Antibody Fv designs against a Clostridiaceae UPF0102 protein

A glutamine near the end of a helix stands out on the target, UPF0102 protein GX907_04390 from a Clostridiaceae bacterium: three heavy-chain residues of the starting antibody Fv meet it. Nothing here is measured in a lab; both structures and outcomes are computed.

Target: MSDGELSKRELGRYIEDQAIEILNQRGYILIQRNWWLRSYGEIDIIMAKDQVVCFVEVRGRRMATCTDIYGGAAASLSAEKRRRLRNLATVWLRRNRPDATAELLAFAAEHDSSGRIVNWELIPIM

Starting design: VH: EVQLVQSGAEVKKPGASVKVSCKASGYAFHLLFSHWVRQAPGQGLEWMGRISTEDGETNYAQKFQGRVTMTRDTSISTAYMELSRLRSDDTAVYYCARFQLIYWGQGTLVTVSS VL: QSVLTQPPSVSEAPRQRVTISCSGSSSNIRWMTVHWYQQLPGKAPKLLIYYDNERAAGVSDRFSGSKSGTSASLAISGLQSEDEADYYCAAQLLNNNYWVFGGGTKLTVL

Binder residues carry the prefix H: (heavy chain) or L: (light chain), and target residues have none. Numbering is sequential along each chain. That glutamine is Q25, and its partners are H:L32, H:F33 and H:S52. Each design is built on the current lead and compared with it, beginning with the starting design.

Design 1. Is L:W31E tolerated without loss of affinity? Prediction: No, much affinity is lost. In CDR-L1, L:W31 rests against R97 in a target loop. Glutamate might seem a natural partner for arginine, but this design has no reliable modelled pose. The broad face of the ring probably matters more than an opposite charge. The current lead stays.

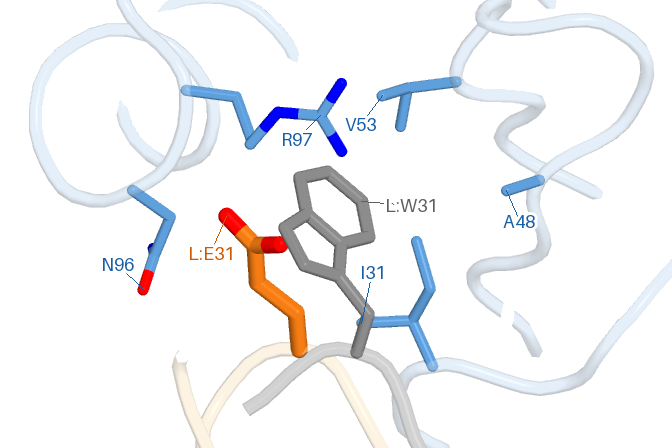
L:W31E near target I31, N96 and R97, with the old side chain gray, the new one orange and target residues blue. Each close-up shows one of several predicted models, with close polar atoms joined by dashes; the discussion ignores those that don't recur across predictions.

Design 2. How does L:N97G compare with the current lead in affinity? Prediction: It outperforms the lead. In CDR-L3, L:N97 only grazes N24 and I29, and glycine keeps just a faint touch on I29. No new contact explains the gain, though losing the side chain may let the loop settle more comfortably. The change is carried forward.

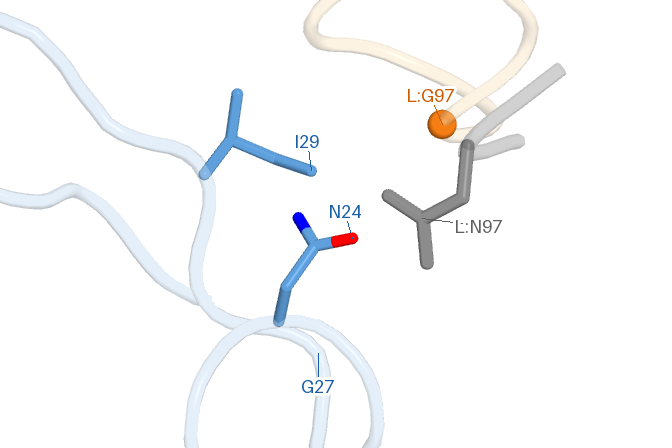
L:N97G with target N24, G27 and I29.

Design 3. If we swap in H:G26A, does the binder hold the target any differently? Prediction: Not really; the hold is about the same. Neither glycine nor alanine at this CDR-H1 position makes a lasting target contact, so the extra methyl group seems to have little to act on. The change is not kept.

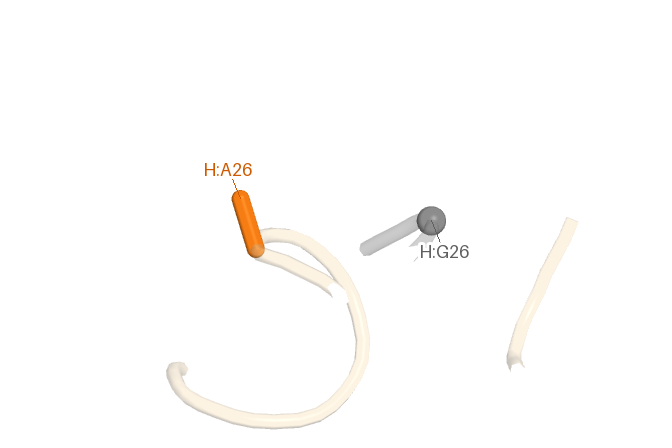
H:G26A, with the old binder laid onto the new pose and no target residue close enough to draw.

Design 4. Does H:Q100T strengthen, weaken or preserve binding? Prediction: It strengthens binding. In CDR-H3, H:Q100 has a backbone hydrogen bond to E21 and leans on N24. Threonine keeps the bond and gives up the packing, while framework residue L:Y50 gains both packing and a hydrogen bond with D17. The shorter side chain may let the two chains sit better along this helix. This becomes the current lead.

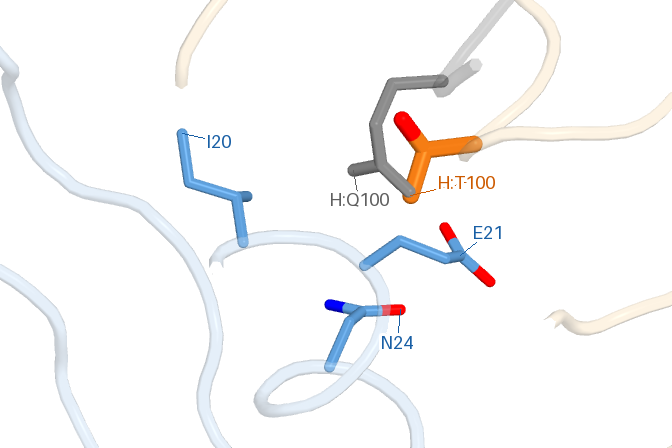
H:Q100T with target I20, E21 and N24.

Design 5. Is L:L93V tolerated without loss of affinity? Prediction: No, affinity drops sharply. L:L93 in CDR-L3 merely brushes I29, yet with valine the model cannot place the binder with confidence. So faint a contact does not explain the loss. Leucine may support the loop's shape in a way that shorter, β-branched valine cannot. Leucine stays.

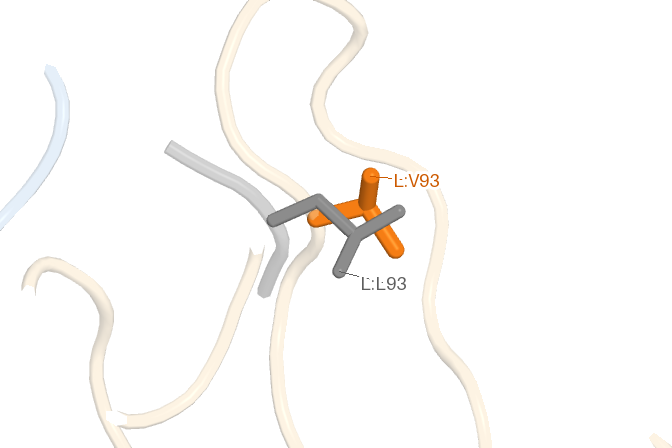
L:L93V, with no target residue close enough to draw.

Design 6. How does L:L94F compare with the current lead in affinity? Prediction: It falls short. L:L94, also in CDR-L3, lies against I29 on a target strand, whereas phenylalanine lies against I31 and A48. Both side chains are hydrophobic, so the trouble is probably the size and shape of the ring. The change is dropped.

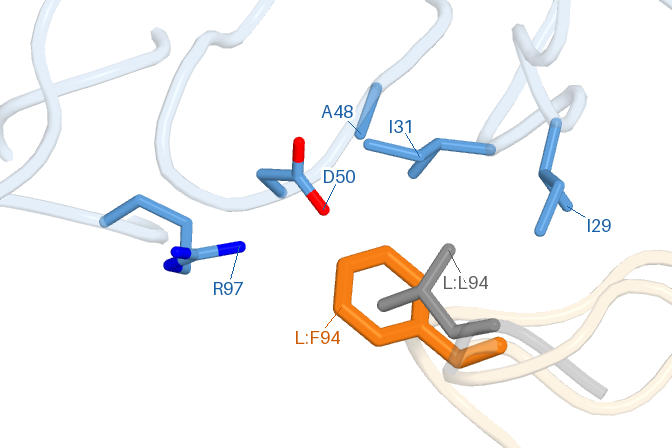
L:L94F with target I29, I31 and A48.

Design 7. If we swap in H:F33D, does the binder hold the target any differently? Prediction: Yes, its hold weakens. H:F33 in CDR-H1 covers N24 and Q25 and makes a backbone hydrogen bond to Q25. Aspartate keeps both Q25 contacts but loses N24. Elsewhere, H:T100 gains packing on E21 and H:F99 loses it on Q18. A small acid is probably a poor cover for this helix, especially near the acidic E21. Phenylalanine stays.

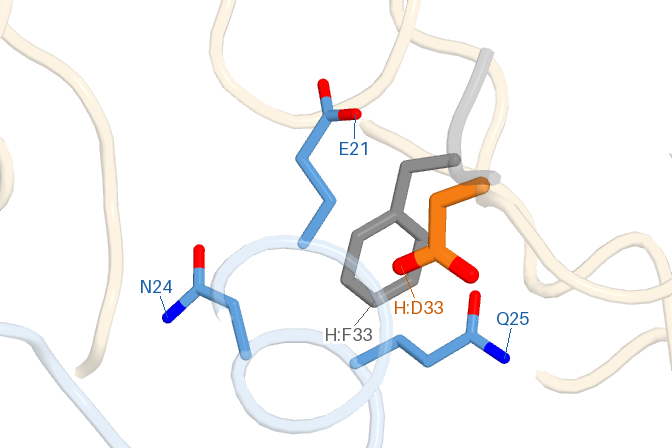
H:F33D with target E21, N24 and Q25.

Design 8. Do H:L31F and H:F99G together strengthen, weaken or preserve binding? Prediction: They strengthen it. In CDR-H1, H:L31 offers a backbone hydrogen bond to Q25; phenylalanine instead packs against the hydrophobic I22, and H:L32 now bonds to Q25. In CDR-H3, H:F99 lies on Y14 and Q18, while glycine only skims E21. H:T100 also gains packing on E21, and L:L94 on A48. Adding one ring and removing another may reseat the binder on the helix, but neither change can be credited alone. Both are carried forward.

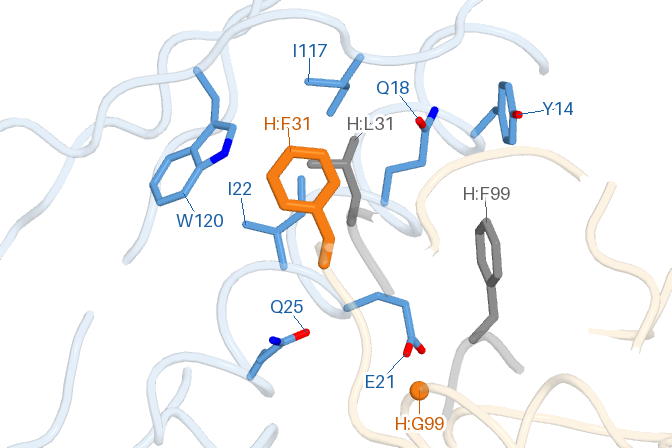
H:L31F and H:F99G with target Y14, Q18, E21, I22 and Q25.

Design 9. Is L:R30E tolerated without loss of affinity? Prediction: Yes, with affinity essentially unchanged. Although L:R30 in CDR-L1 hydrogen-bonds to N96 in the starting design, it has no persistent target contact in the current lead. Glutamate has none either, which is probably why reversing the charge matters so little. The lead is unchanged.

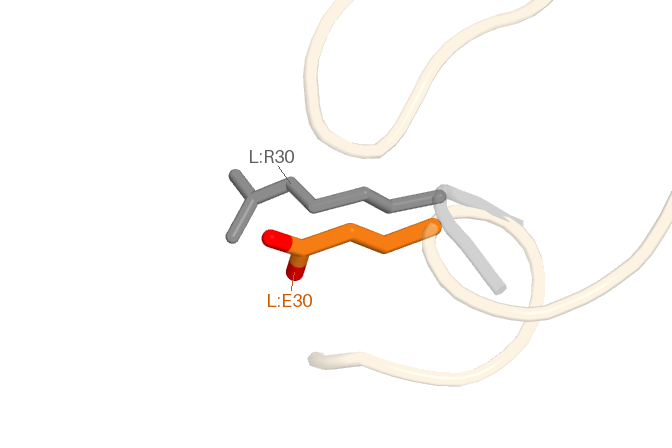
L:R30E, with no target residue near enough to show.

Design 10. How does H:E54L compare with the current lead in affinity? Prediction: It matches the lead closely. H:E54 in CDR-H2 forms a salt bridge with R26, and leucine makes no stable contact in its place. The bridge appears dispensable, as is common for charge pairs that compete with water. The change is not kept.

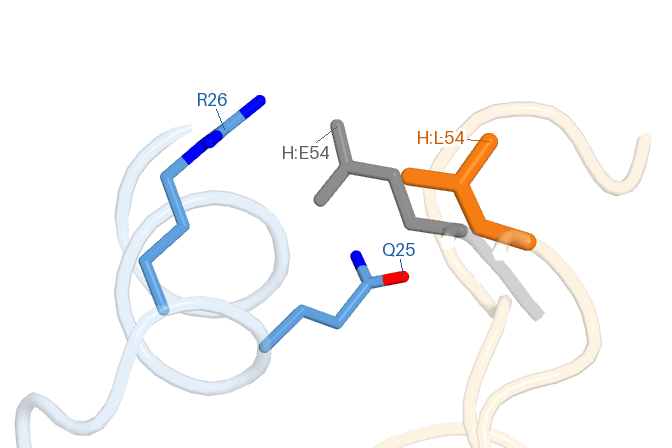
H:E54L with target Q25 and R26.

Design 11. If we swap in H:H30D and L:T33D, does the binder hold the target any differently? Prediction: Yes, it loses much of its hold. H:H30 in CDR-H1 lightly touches Q25, and aspartate there has no regular contact. L:T33 in CDR-L1 packs on L30, as does its replacement. H:F31 gains a backbone hydrogen bond to Q25 and H:L32 gains packing on E21, while L:L94 leaves A48. A charge pressed against hydrophobic L30 could be costly, as could more acid near an acidic helix, but the two changes cannot be separated. Both are dropped.

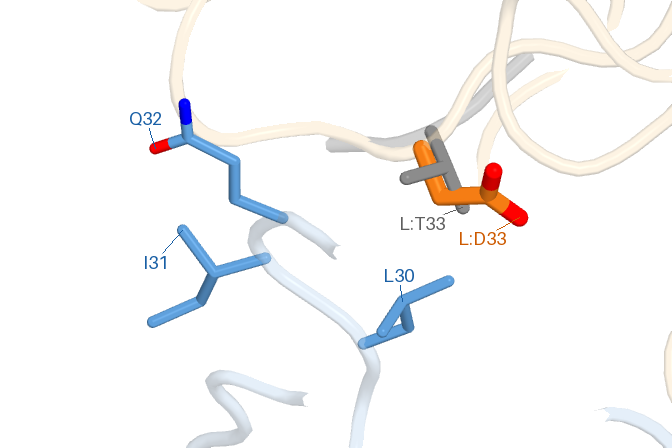
L:T33D with target L30, I31 and Q32.

Design 12. Does H:L32F strengthen, weaken or preserve binding? Prediction: It strengthens binding. H:L32 in CDR-H1 contributes a backbone hydrogen bond to Q25, whereas phenylalanine spreads over Q18, E21 and I22. Next door, H:F31 takes up a backbone bond to Q25 and reaches I117 and V118. H:Y27 loses its hydrogen bonds to Q18 and the I117 backbone, along with its packing on R116. The broader packing of two adjacent rings seems to outweigh those losses. This becomes the current lead.

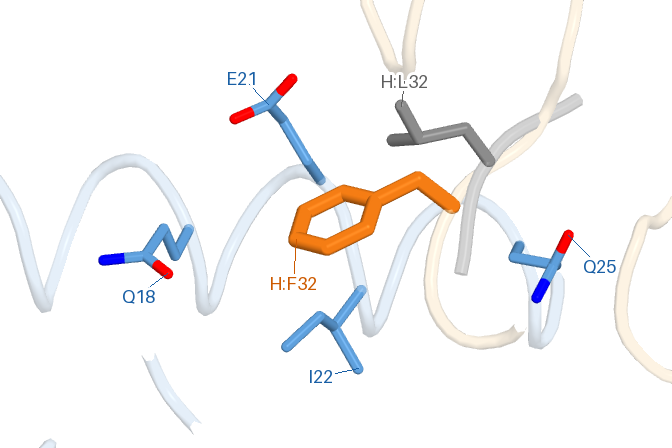
H:L32F with target Q18, E21, I22 and Q25.

Design 13. Is H:T53I tolerated without loss of affinity? Prediction: Yes, affinity stays about level. H:T53 in CDR-H2 hydrogen-bonds to Q25 through both backbone and side chain. Isoleucine has no hydroxyl and keeps only the backbone bond, but H:E54 adds a backbone bond to Q25 that may compensate. Threonine stays.

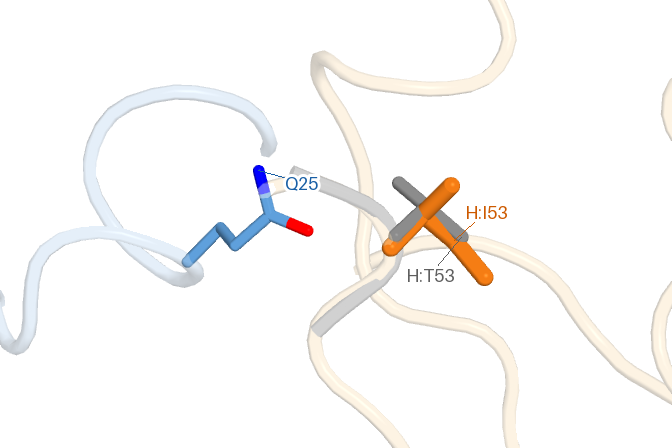
H:T53I with target Q25.

Design 14. How does L:L94I compare with the current lead in affinity? Prediction: The two are closely matched. Leucine packs on I29, while isoleucine only brushes I29 and A48, and L:E54 gains a hydrogen bond to N34. Taken with L:L94F, this suggests that modest aliphatic size matters more here than tight contact with I29. The lead is unchanged.

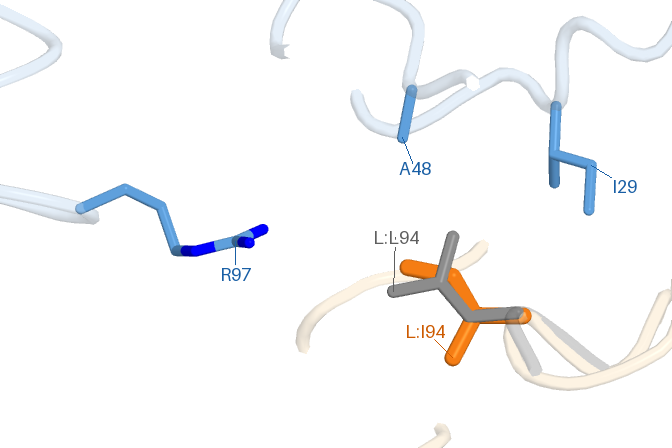
L:L94I with target I29, A48 and R97.

Design 15. If we swap in H:F31Y, does the binder hold the target any differently? Prediction: Not really; it holds much as before. H:F31 sits against I22, I117, V118 and W120, with a backbone hydrogen bond to Q25. Tyrosine keeps all but I117 and adds a hydrogen bond to the V118 backbone. L:T33 also gains packing on I31, and L:E54 a bond to N34. The ring probably does the work, with the new bond roughly repaying the cost of taking a hydroxyl out of water. Phenylalanine stays.

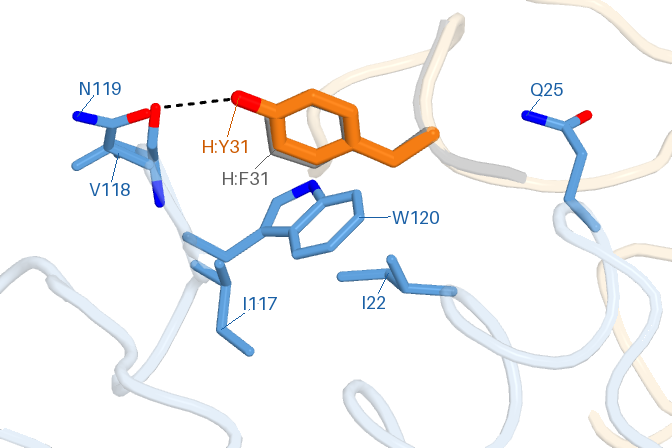
H:F31Y with target I22, Q25, I117, V118 and W120.

Design 16. Does L:E54Y strengthen, weaken or preserve binding? Prediction: It preserves binding. L:E54 in CDR-L2 forms a salt bridge with R33. Tyrosine instead lies against R13 and R33 and hydrogen-bonds to N34. Arginines can pair with acids or aromatic rings, and here the exchange appears about even. The change is not kept.

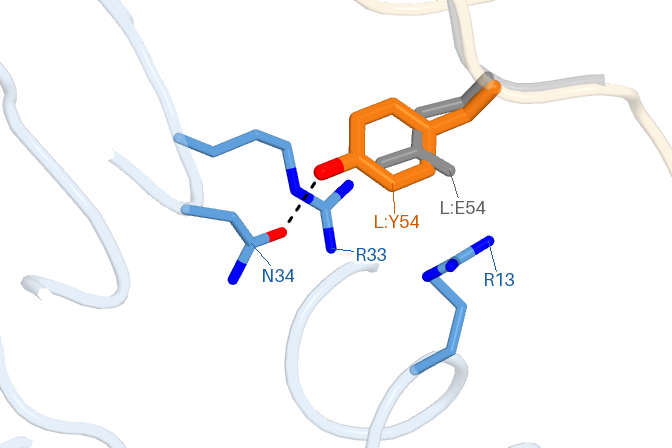
L:E54Y with target R13, R33 and N34.

Design 17. Is H:Y27D tolerated without loss of affinity? Prediction: No, affinity is lost. H:Y27 in CDR-H1 only grazes R116, and aspartate forms a salt bridge with it. However, H:F31 loses I22, I117 and its backbone bond to Q25, packing on E21 instead, while H:H30 moves onto Q18 and I22. The loop seems to shift, giving up a good seat for H:F31 that the salt bridge does not repay. Tyrosine stays.

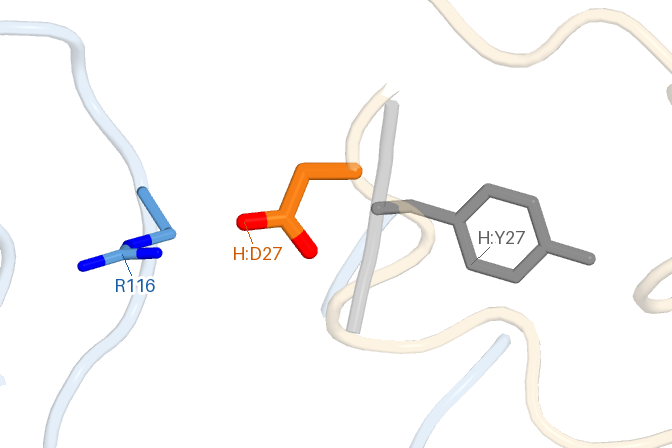
H:Y27D with target R116, the old binder laid onto the new pose.

The best overall is design 12, which carries H:L31F, H:L32F, H:F99G, H:Q100T and L:N97G. It is predicted to bind far better than the starting design, and its modelled interface is confident.

Final design: VH: EVQLVQSGAEVKKPGASVKVSCKASGYAFHFFFSHWVRQAPGQGLEWMGRISTEDGETNYAQKFQGRVTMTRDTSISTAYMELSRLRSDDTAVYYCARGTLIYWGQGTLVTVSS VL: QSVLTQPPSVSEAPRQRVTISCSGSSSNIRWMTVHWYQQLPGKAPKLLIYYDNERAAGVSDRFSGSKSGTSASLAISGLQSEDEADYYCAAQLLNNGYWVFGGGTKLTVL

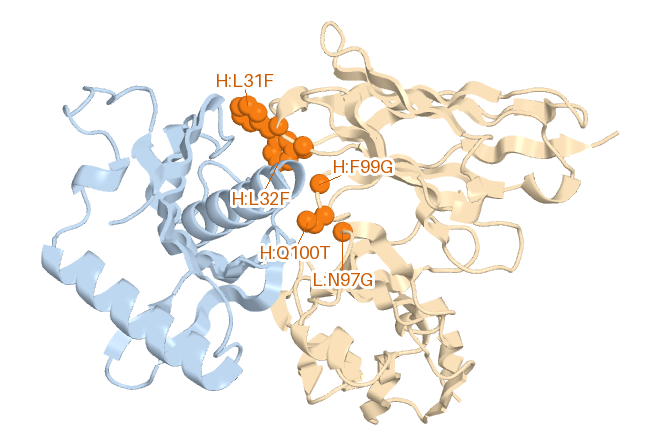
The whole final complex, with the target pale blue, the binder pale orange and side chains that differ from the start as orange spheres.

What does this target want from a binder? Along the helix from Q18 to Q25, the predictions favor a run of aromatic rings: phenylalanine or tyrosine at H:31 against I22, V118 and W120, phenylalanine at H:32 over Q18, E21 and I22, and phenylalanine at H:33 over N24 and Q25. Q25 itself takes hydrogen bonds from the CDR-H1 and CDR-H2 backbones. Small residues are favored at H:100 and L:97, and glycine at H:99 is supported only together with H:L31F. In the final model, H:R98 pairs with E21 and L:Y50 bonds to D17.

On the light-chain side, the predictions favor tryptophan at L:31, which meets I31, W92, N96 and R97, leucine at L:93, and leucine or isoleucine at L:94 near I29. L:T33 and L:Y51 cover L30. The salt bridges from H:E54 and L:E54 each appear replaceable, and H:26, H:53 and L:30 tolerate the changes tried.

The predictions disfavor acids in place of the rings at H:27, H:33 and L:31, even with an arginine close by. They also disfavor the aspartate pair at H:30 and L:33, valine at L:93 and phenylalanine at L:94. Overall, they favor well-seated packing over added charge pairs.